Designing a nanobody against a GreA/GreB family elongation factor

The target is a GreA/GreB family elongation factor from Gammaproteobacteria, possibly a single domain of it: MPTLNIIADTPADQERVFFSAWVLLENDKGEELLYRIMGADEFEMDKRYISLDSPLAQALLKKTFADQVQIRNEFQEIQYTVVDIQYGTEFIAD

The starting nanobody, numbered sequentially along its chain like the target, is: EVQLVESGGGVVQPGGSLRLSCVASRIDLSPHNVAWYRQTPGNQRDWLATIITSGRGFYADSVKGRFTVSRDNAKNTVYLQMNSLRPEDTALYYCRDLRSGYWGQGTLVTVSS

Folding the sequences together gives this model.
């Protein structure tokens, strides 16, 4: 039986993407996207939250700054670069 | 209000070096990750490097080995040392406080070809 390895608090290795990370991404068109990896019960609280079970979150796990991940859909493959990883309190914009 | 001000841009020959500075006011950068971007006309800004709070830097493949990011928290300043400059490095260069999302106004770098 597979088990989900969840890190509930700030992990010791904050240079890598784990559960609860805020991850700033740049796609292959130079557009930025900001997500936080959360559980299935938490993702509806913020539109920037993505489920740990999602294809993007799974691809991002254990990645570090500058790493690239690719997500394929029916029509194309989208490449993302990890620009920033942060843990803890929410990103404060403005 | 919060301001980030880039400086150090200019005109240099290929193979030359420049050091850019990003000085913040009314916000302390020391607990923040800070990034450098550049932008050519008609394109979106491209990420170049991120310096994290420990002072360790991470780089896009296009600049790895040529650019070095550093910080001096006592001066509330982040630097981008650019070596072995090429004509394709010609762009407006911006710093960004990644915690707050604030951008600087940009400093122009021109590498003559």
């Amino acid at each position: 039986m597979p088990t989900l390895n969840i890190i509930a608090d700030t992990p010791a290795d904050q240079e890598r993407v784990f559960f609860s990370a805020w991850v700033l991404l740049e796609n292959d068109k130079g557009e930025e996207l900001l997500y936080r990896i959360m559980g299935a019960d938490e993702f509806e609280m913020d539109k920037r939250y993505i489920s740990l079970d999602s294809p993007l979150a799974q691809a991002l796990l254990k990645k570090t700054f500058a790493d690239q991940v690719q997500i394929r859909n029916e029509f194309q493959e989208i490449q993302y670069t990890v620009v920033d990883i942060q843990y803890g309190t929410e990103f404060i914009a403005d | 209000e919060v301001q980030l001000v880039e400086s150090g841009g200019g005109v240099v020959q290929p193979g030359g070096s420049l050091r850019l500075s990003c000085v913040a006011s009314r916000i302390d950068l020391s607990p923040h990750n800070v990034a450098w971007y550049r932008q050519t006309p008609g394109n979106q800004r491209d990420w170049l490097a991120t310096i994290i709070t420990s002072g360790r830097g991470f780089y896009a493949d296009s600049v790895k080995g040529r650019f070095t990011v550093s910080r001096d928290n006592a001066k509330n300043t982040v630097y981008l040392q650019m070596n072995s400059l090429r004509p394709e490095d010609t762009a407006l260069y911006y710093c960004r406080d990644l915690r707050s999302g604030y951008w600087g106004q940009g400093t122009l770098v021109t590498v003559s070809s």

Every structure and binding outcome described here comes from computational prediction, and none has been measured.

What happens if the binder's Pro31, in CDR1, changes to Gly? The substitution is predicted to impair binding. Neither residue holds a steady contact with the target, but farther away the backbone hydrogen bond of the binder's Arg99 moves from the target's Ile92 to Ala93. Proline restricts a backbone and glycine frees it, so a looser loop may be the cost. The starting design remains the current lead.

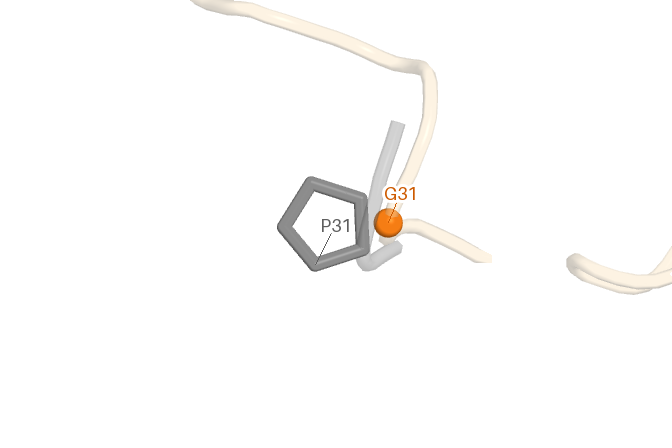
Pro31 to Gly, with no target residue near enough to draw, in the close-up colours of gray for the old side chain, orange for the new one and blue for the target. Here and below, any dashes link polar atoms that lie close in one sampled model; only those that persist from model to model count as bonds in the text.

How does the binder respond to Arg99 to Leu, in CDR3? This variant is predicted to impair binding severely. Arg99 makes a backbone-to-backbone hydrogen bond with the target's Ile92, whereas the leucine variant has no reliable placement on the target. Leucine could in principle make the same bond, so the side chain probably matters too. One possibility is that a positive charge suits the acidic end of the target chain, which carries Glu90 and Asp94.

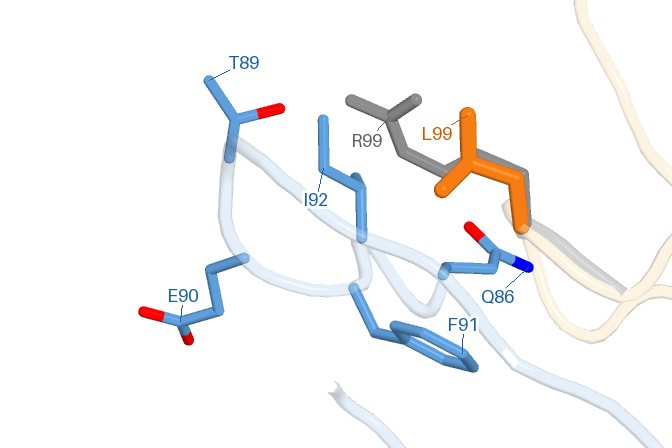
Arg99 to Leu, shown with the target's Gln86, Thr89, Glu90, Phe91 and Ile92.

What about the neighbouring CDR3 residue, with Leu98 to Asp? A large loss of binding is predicted. Leu98 rests against the target's Asp84, and with aspartate in its place the model cannot settle on a binding arrangement. The substitution removes a nonpolar surface and would put one negative charge beside another, a likely source of repulsion.

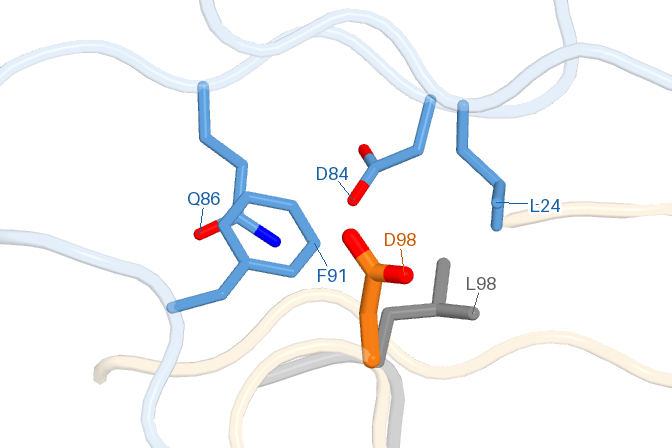
Leu98 to Asp, shown with the target's Leu24, Asp84, Gln86 and Phe91.

How does the binder's Arg99 to Trp fare? It is predicted to impair binding greatly. The complex becomes uncertain, leaving no dependable counterpart to the backbone bond with the target's Ile92. Tryptophan offers a broad ring and a hydrogen bond donor, but these apparently do not replace a flexible, charged side chain.

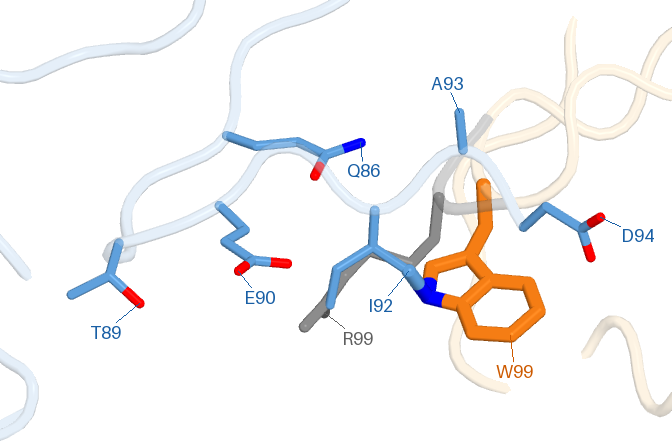
Arg99 to Trp, shown with the target's Gln86, Thr89, Glu90, Ile92, Ala93 and Asp94.

And if the binder's Arg99 changes to Val? Here too the prediction is a sharp decline in binding. The lead's link to the target's Ile92 gives way to a complex that cannot be modelled with confidence. With small, medium and large nonpolar residues all faring poorly, size alone is an unlikely explanation, and the loss of arginine's charge or reach is more plausible.

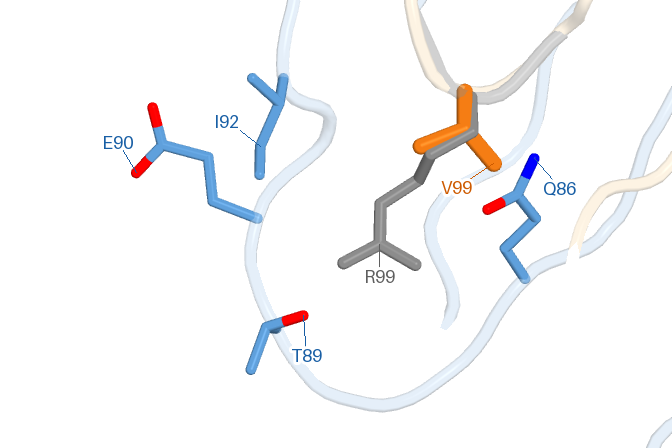
Arg99 to Val, shown with the target's Gln86, Thr89, Glu90 and Ile92.

What follows from Ser100 to Asp, one step further along CDR3? Binding is predicted to be strongly impaired. Ser100 forms a backbone-to-backbone hydrogen bond with the target's Asp94, while Asp100 keeps no stable contact. The adjacent bond from the binder's Arg99 to the target's Ile92 disappears as well. A new negative charge may repel the target's acidic tail and so undo the backbone pairing.

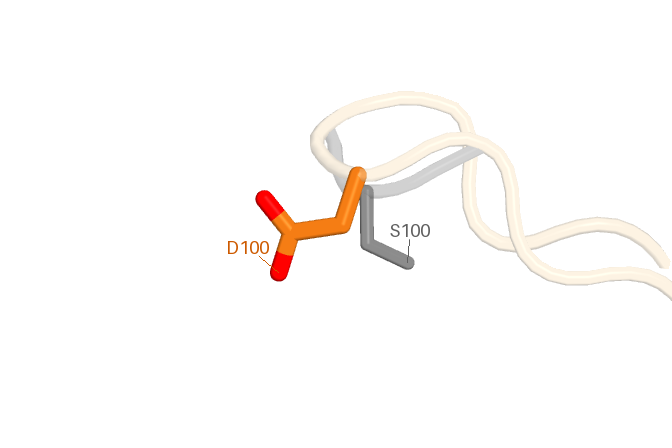
Ser100 to Asp, with no target residue near enough to draw.

What does Tyr59 to Leu do in the binder's CDR2? This substitution is predicted to improve binding. Tyrosine only grazes the target's Ala66, and leucine does the same, so the contacts do not explain the gain. An effect within the nanobody is possible, since the neighbouring Phe58 lies against the target's Phe65, but that is conjecture. The Leu59 variant becomes the current lead, and the next variants are built on it.

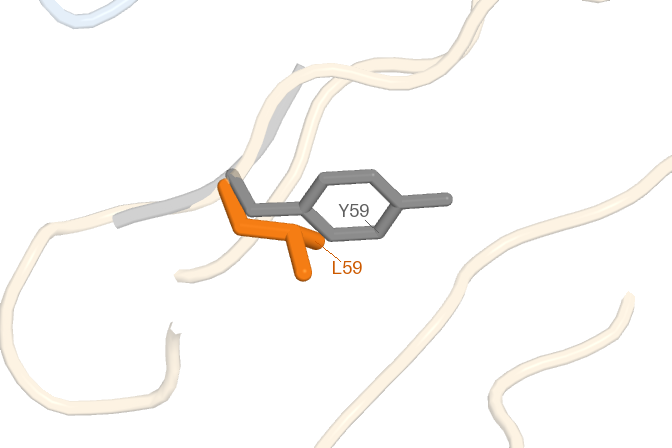
Tyr59 to Leu, with no target residue near enough to draw.

What comes of enlarging the binder's Leu98 to Trp? The variant is predicted to impair binding substantially. Where leucine lies against the target's Asp84, tryptophan spreads across Leu24, Leu34, Asp84, Gln86 and Phe91. Touching more of the target is therefore no guarantee of a better design. The ring may be awkward to accommodate from this point in the loop, although the contacts themselves reveal no fault.

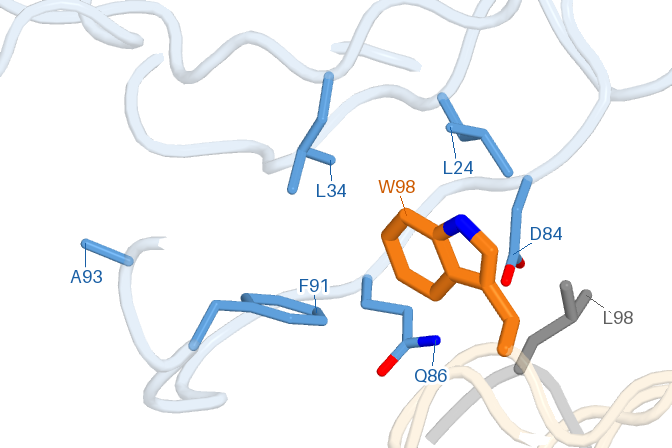
Leu98 to Trp, shown with the target's Leu24, Leu34, Asp84, Gln86, Phe91 and Ala93.

What if that binder position carries a positive charge, as Leu98 to Arg? Predicted binding falls steeply. Arginine replaces leucine's packing on the target's Asp84 with a salt bridge to the same residue, and the nanobody shifts on the target. The ion pair may come at the expense of the fit elsewhere. Since both charges do badly here, repulsion is probably only part of the story for aspartate.

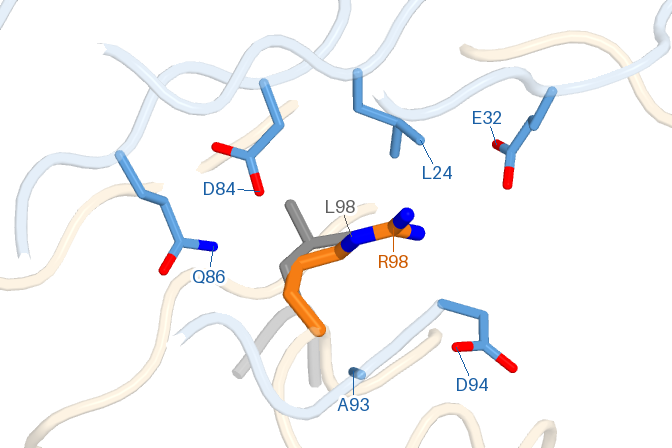
Leu98 to Arg, shown with the target's Leu24, Glu32, Asp84, Gln86, Ala93 and Asp94.

How does the binder take Leu59 to Glu, back in CDR2? Binding is predicted to stay about the same. Glutamate, like leucine, just brushes the target's Ala66. Because an acidic and a nonpolar side chain perform alike, leucine's advantage over tyrosine is unlikely to come from hydrophobic contact with the target. The current lead keeps Leu59.

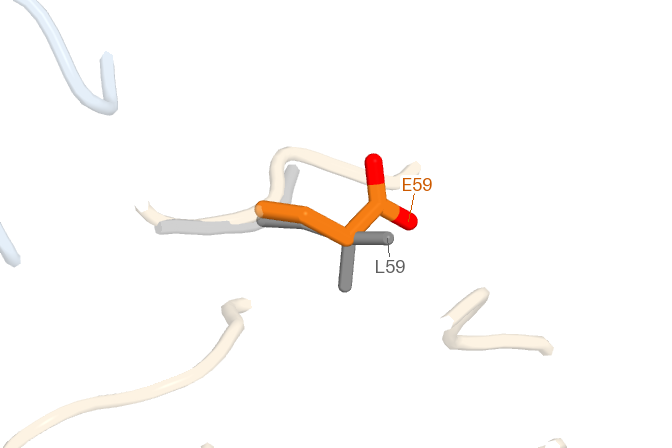
Leu59 to Glu, with no target residue near enough to draw.

What is the effect of Ile52 to Leu, an exchange of isomers in the binder's CDR2? It is predicted to impair binding heavily. Both residues sit against the target's Glu15 and Phe65, so the contact partners offer no explanation. Isoleucine branches closer to the backbone than leucine does, and that shape may matter for a close fit or for the conformation of the loop.

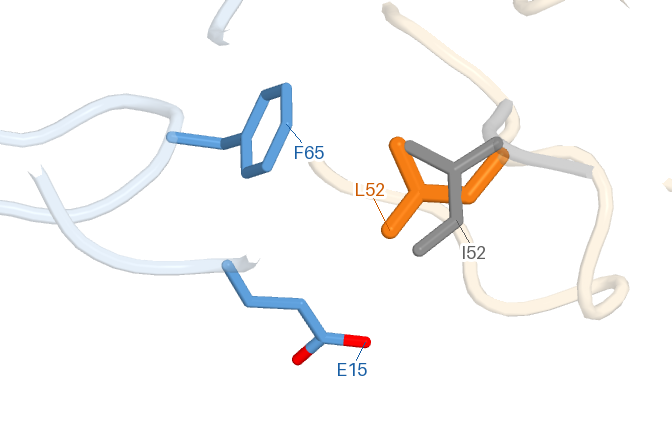
Ile52 to Leu, shown with the target's Glu15 and Phe65.

Where does the binder's Arg99 to Met leave the design? This variant is predicted to impair binding, though less drastically than the earlier substitutions at this position. The nanobody adopts a different orientation, and in place of arginine's backbone bond to the target's Ile92, methionine leans on the target's Gln68. Methionine is long and flexible but uncharged, which suggests that reach alone does not preserve the original arrangement.

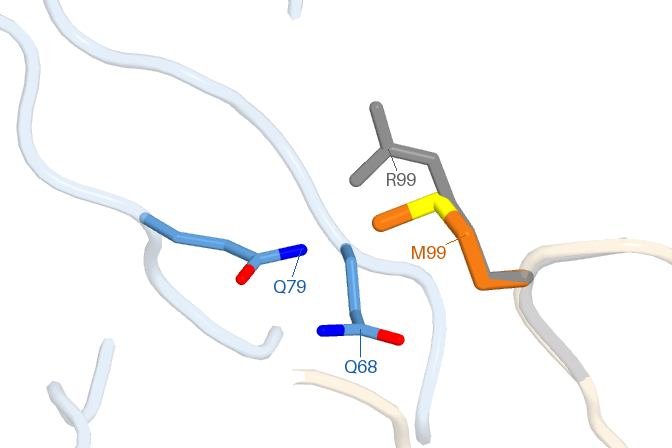
Arg99 to Met, shown with the target's Gln68 and Gln79.

What does shortening the binder's Leu98 to Val bring? The model predicts a major loss of binding. Leucine's contact with the target's Asp84 has no trustworthy equivalent, because the variant finds no well-defined position. Valine is still nonpolar, so that property is evidently insufficient. Its shorter side chain may fail to fill the space that leucine occupies.

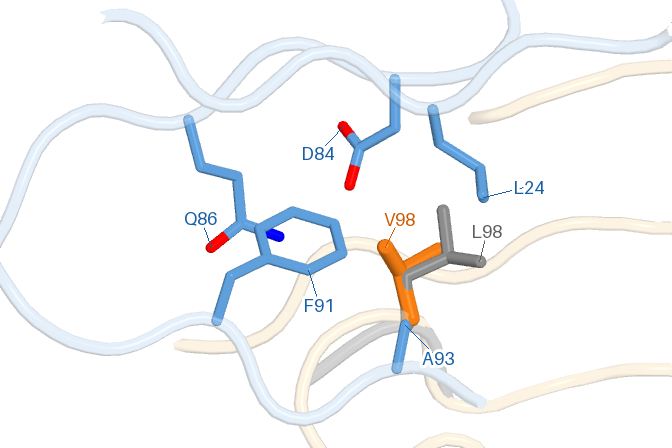
Leu98 to Val, shown with the target's Leu24, Asp84, Gln86, Phe91 and Ala93.

And how about the binder's Leu98 to Pro? This is also predicted to impair binding severely. The lead packs against the target's Asp84 here, but the proline variant yields no convincing complex. Proline has little reach, lacks a backbone NH and constrains the loop. Taken together, the variants at this position suggest a need for leucine's particular size and shape.

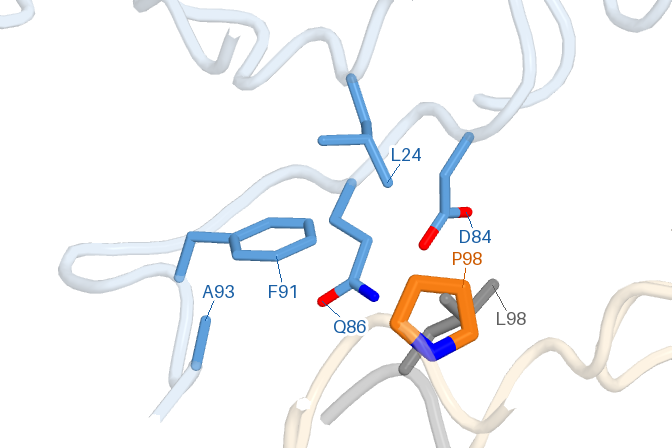
Leu98 to Pro, shown with the target's Leu24, Asp84, Gln86, Phe91 and Ala93.

What happens with Leu59 to Arg in the binder's CDR2? Predicted binding is much weaker. Arginine makes the same glancing contact with the target's Ala66 as leucine, so the contacts again leave the result unexplained. The mid-sized leucine and glutamate both do better than the larger tyrosine and arginine, which hints at a size preference, though the positive charge could contribute as well.

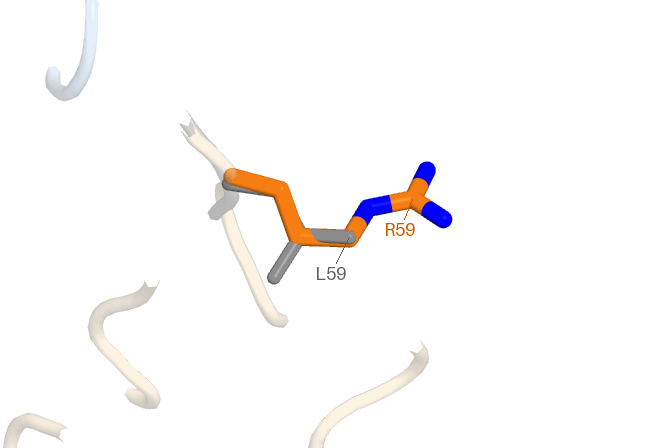
Leu59 to Arg, with no target residue near enough to draw.

What results from Gly101 to Phe in the binder's CDR3? The substitution is predicted to improve binding. Glycine only skims the target's Ile92, Ala93 and Asp94, whereas phenylalanine settles against its Leu34 and Phe91. Elsewhere, the binder's Phe58 gains packing on the target's Glu15, and the backbone of the binder's Leu98 gains a hydrogen bond to the target's Gln86. The binder's Tyr37 stops packing on the target's Glu32 but keeps its hydrogen bond there.

The likely benefit is that an aromatic ring covers a hydrophobic patch that glycine cannot reach. Tryptophan at position 98 touches these same target residues, so where the ring is anchored seems to matter, as may keeping Leu98 intact. The variant with Leu59 and Phe101 becomes the current lead.

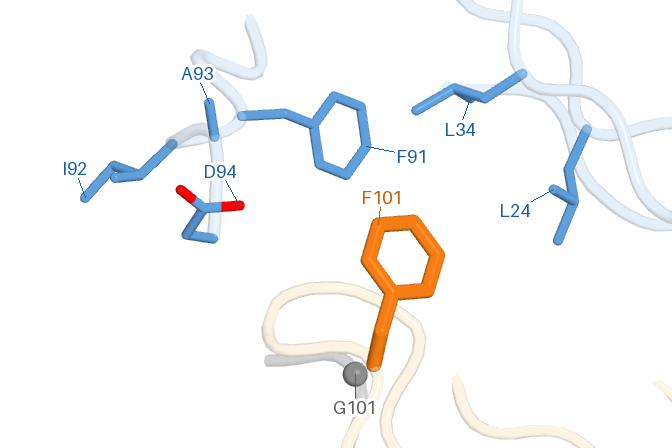
Gly101 to Phe, shown with the target's Leu24, Leu34, Phe91, Ile92, Ala93 and Asp94.

How does this lead respond to Asn33 to Glu, in CDR1? Binding is predicted to suffer greatly. Asn33 lies against the target's Asp84 and hydrogen bonds to it, while the glutamate variant cannot be placed with any certainty. Asparagine's amide can donate a hydrogen bond to a carboxylate. Charged glutamate cannot, and it would probably repel the aspartate too.

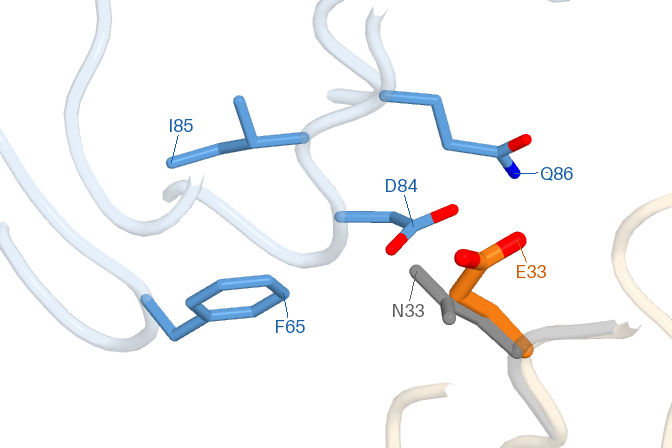
Asn33 to Glu, shown with the target's Phe65, Asp84, Ile85 and Gln86.

What does the binder's Arg99 to Leu do now that Phe101 is present? Once again it is predicted to impair binding sharply. In the current lead, Arg99 rests on the target's Thr89 and hydrogen bonds to the backbone of its Glu90, and with leucine no reliable complex emerges. Leucine's side chain cannot donate such a bond, and the added phenylalanine apparently does not compensate for losing arginine.

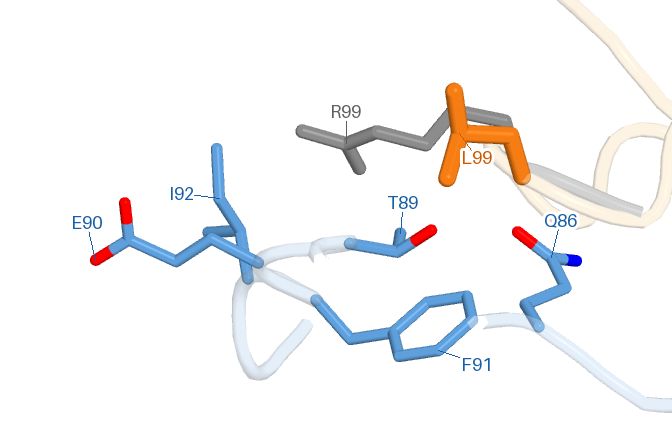
Arg99 to Leu, shown with the target's Gln86, Thr89, Glu90, Phe91 and Ile92.

The best design overall carries Tyr59 to Leu and Gly101 to Phe. It is predicted to bind far better than the starting nanobody, and its interface is modelled with confidence.

Its sequence is: EVQLVESGGGVVQPGGSLRLSCVASRIDLSPHNVAWYRQTPGNQRDWLATIITSGRGFLADSVKGRFTVSRDNAKNTVYLQMNSLRPEDTALYYCRDLRSFYWGQGTLVTVSS

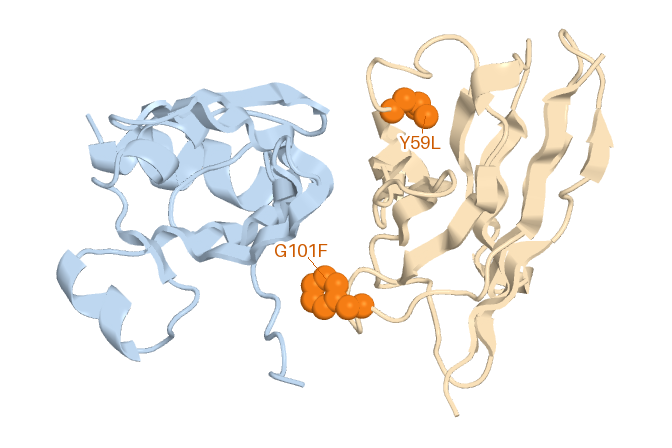
The whole final complex, with the target in pale blue, the binder in pale orange and the side chains that differ from the start as orange spheres.

What, then, does this target want from a binder? In CDR3, the predictions favor an aromatic residue at position 101 against the target's Leu34 and Phe91, leucine at 98 against its Asp84, and arginine at 99 beside its Thr89 and Glu90. In the other loops, they favor asparagine at 33 as a neutral hydrogen bond partner for the target's Asp84, and isoleucine at 52 against its Glu15 and Phe65. At the edge, proline is preferred to glycine at binder position 31, and leucine or glutamate serves at 59.

Other modelled contacts are never varied, so their importance is less certain. The binder's Arg56 and Arg96 form salt bridges with the target's Glu15 and Glu32 respectively, and its Tyr37 hydrogen bonds to that same Glu32. The binder's Thr50 and Phe58 lie against the target's Phe65, and its Trp47 covers the target's Ala66, Thr81 and Val83.

The predictions argue against acidic residues at binder positions 33, 98 and 100, nonpolar replacements at 99, and arginine at 59 or 98. They also discourage even modest changes of shape at 52 and 98. What they favor is keeping those close fits intact while adding nonpolar contact from a position that previously had no side chain to offer.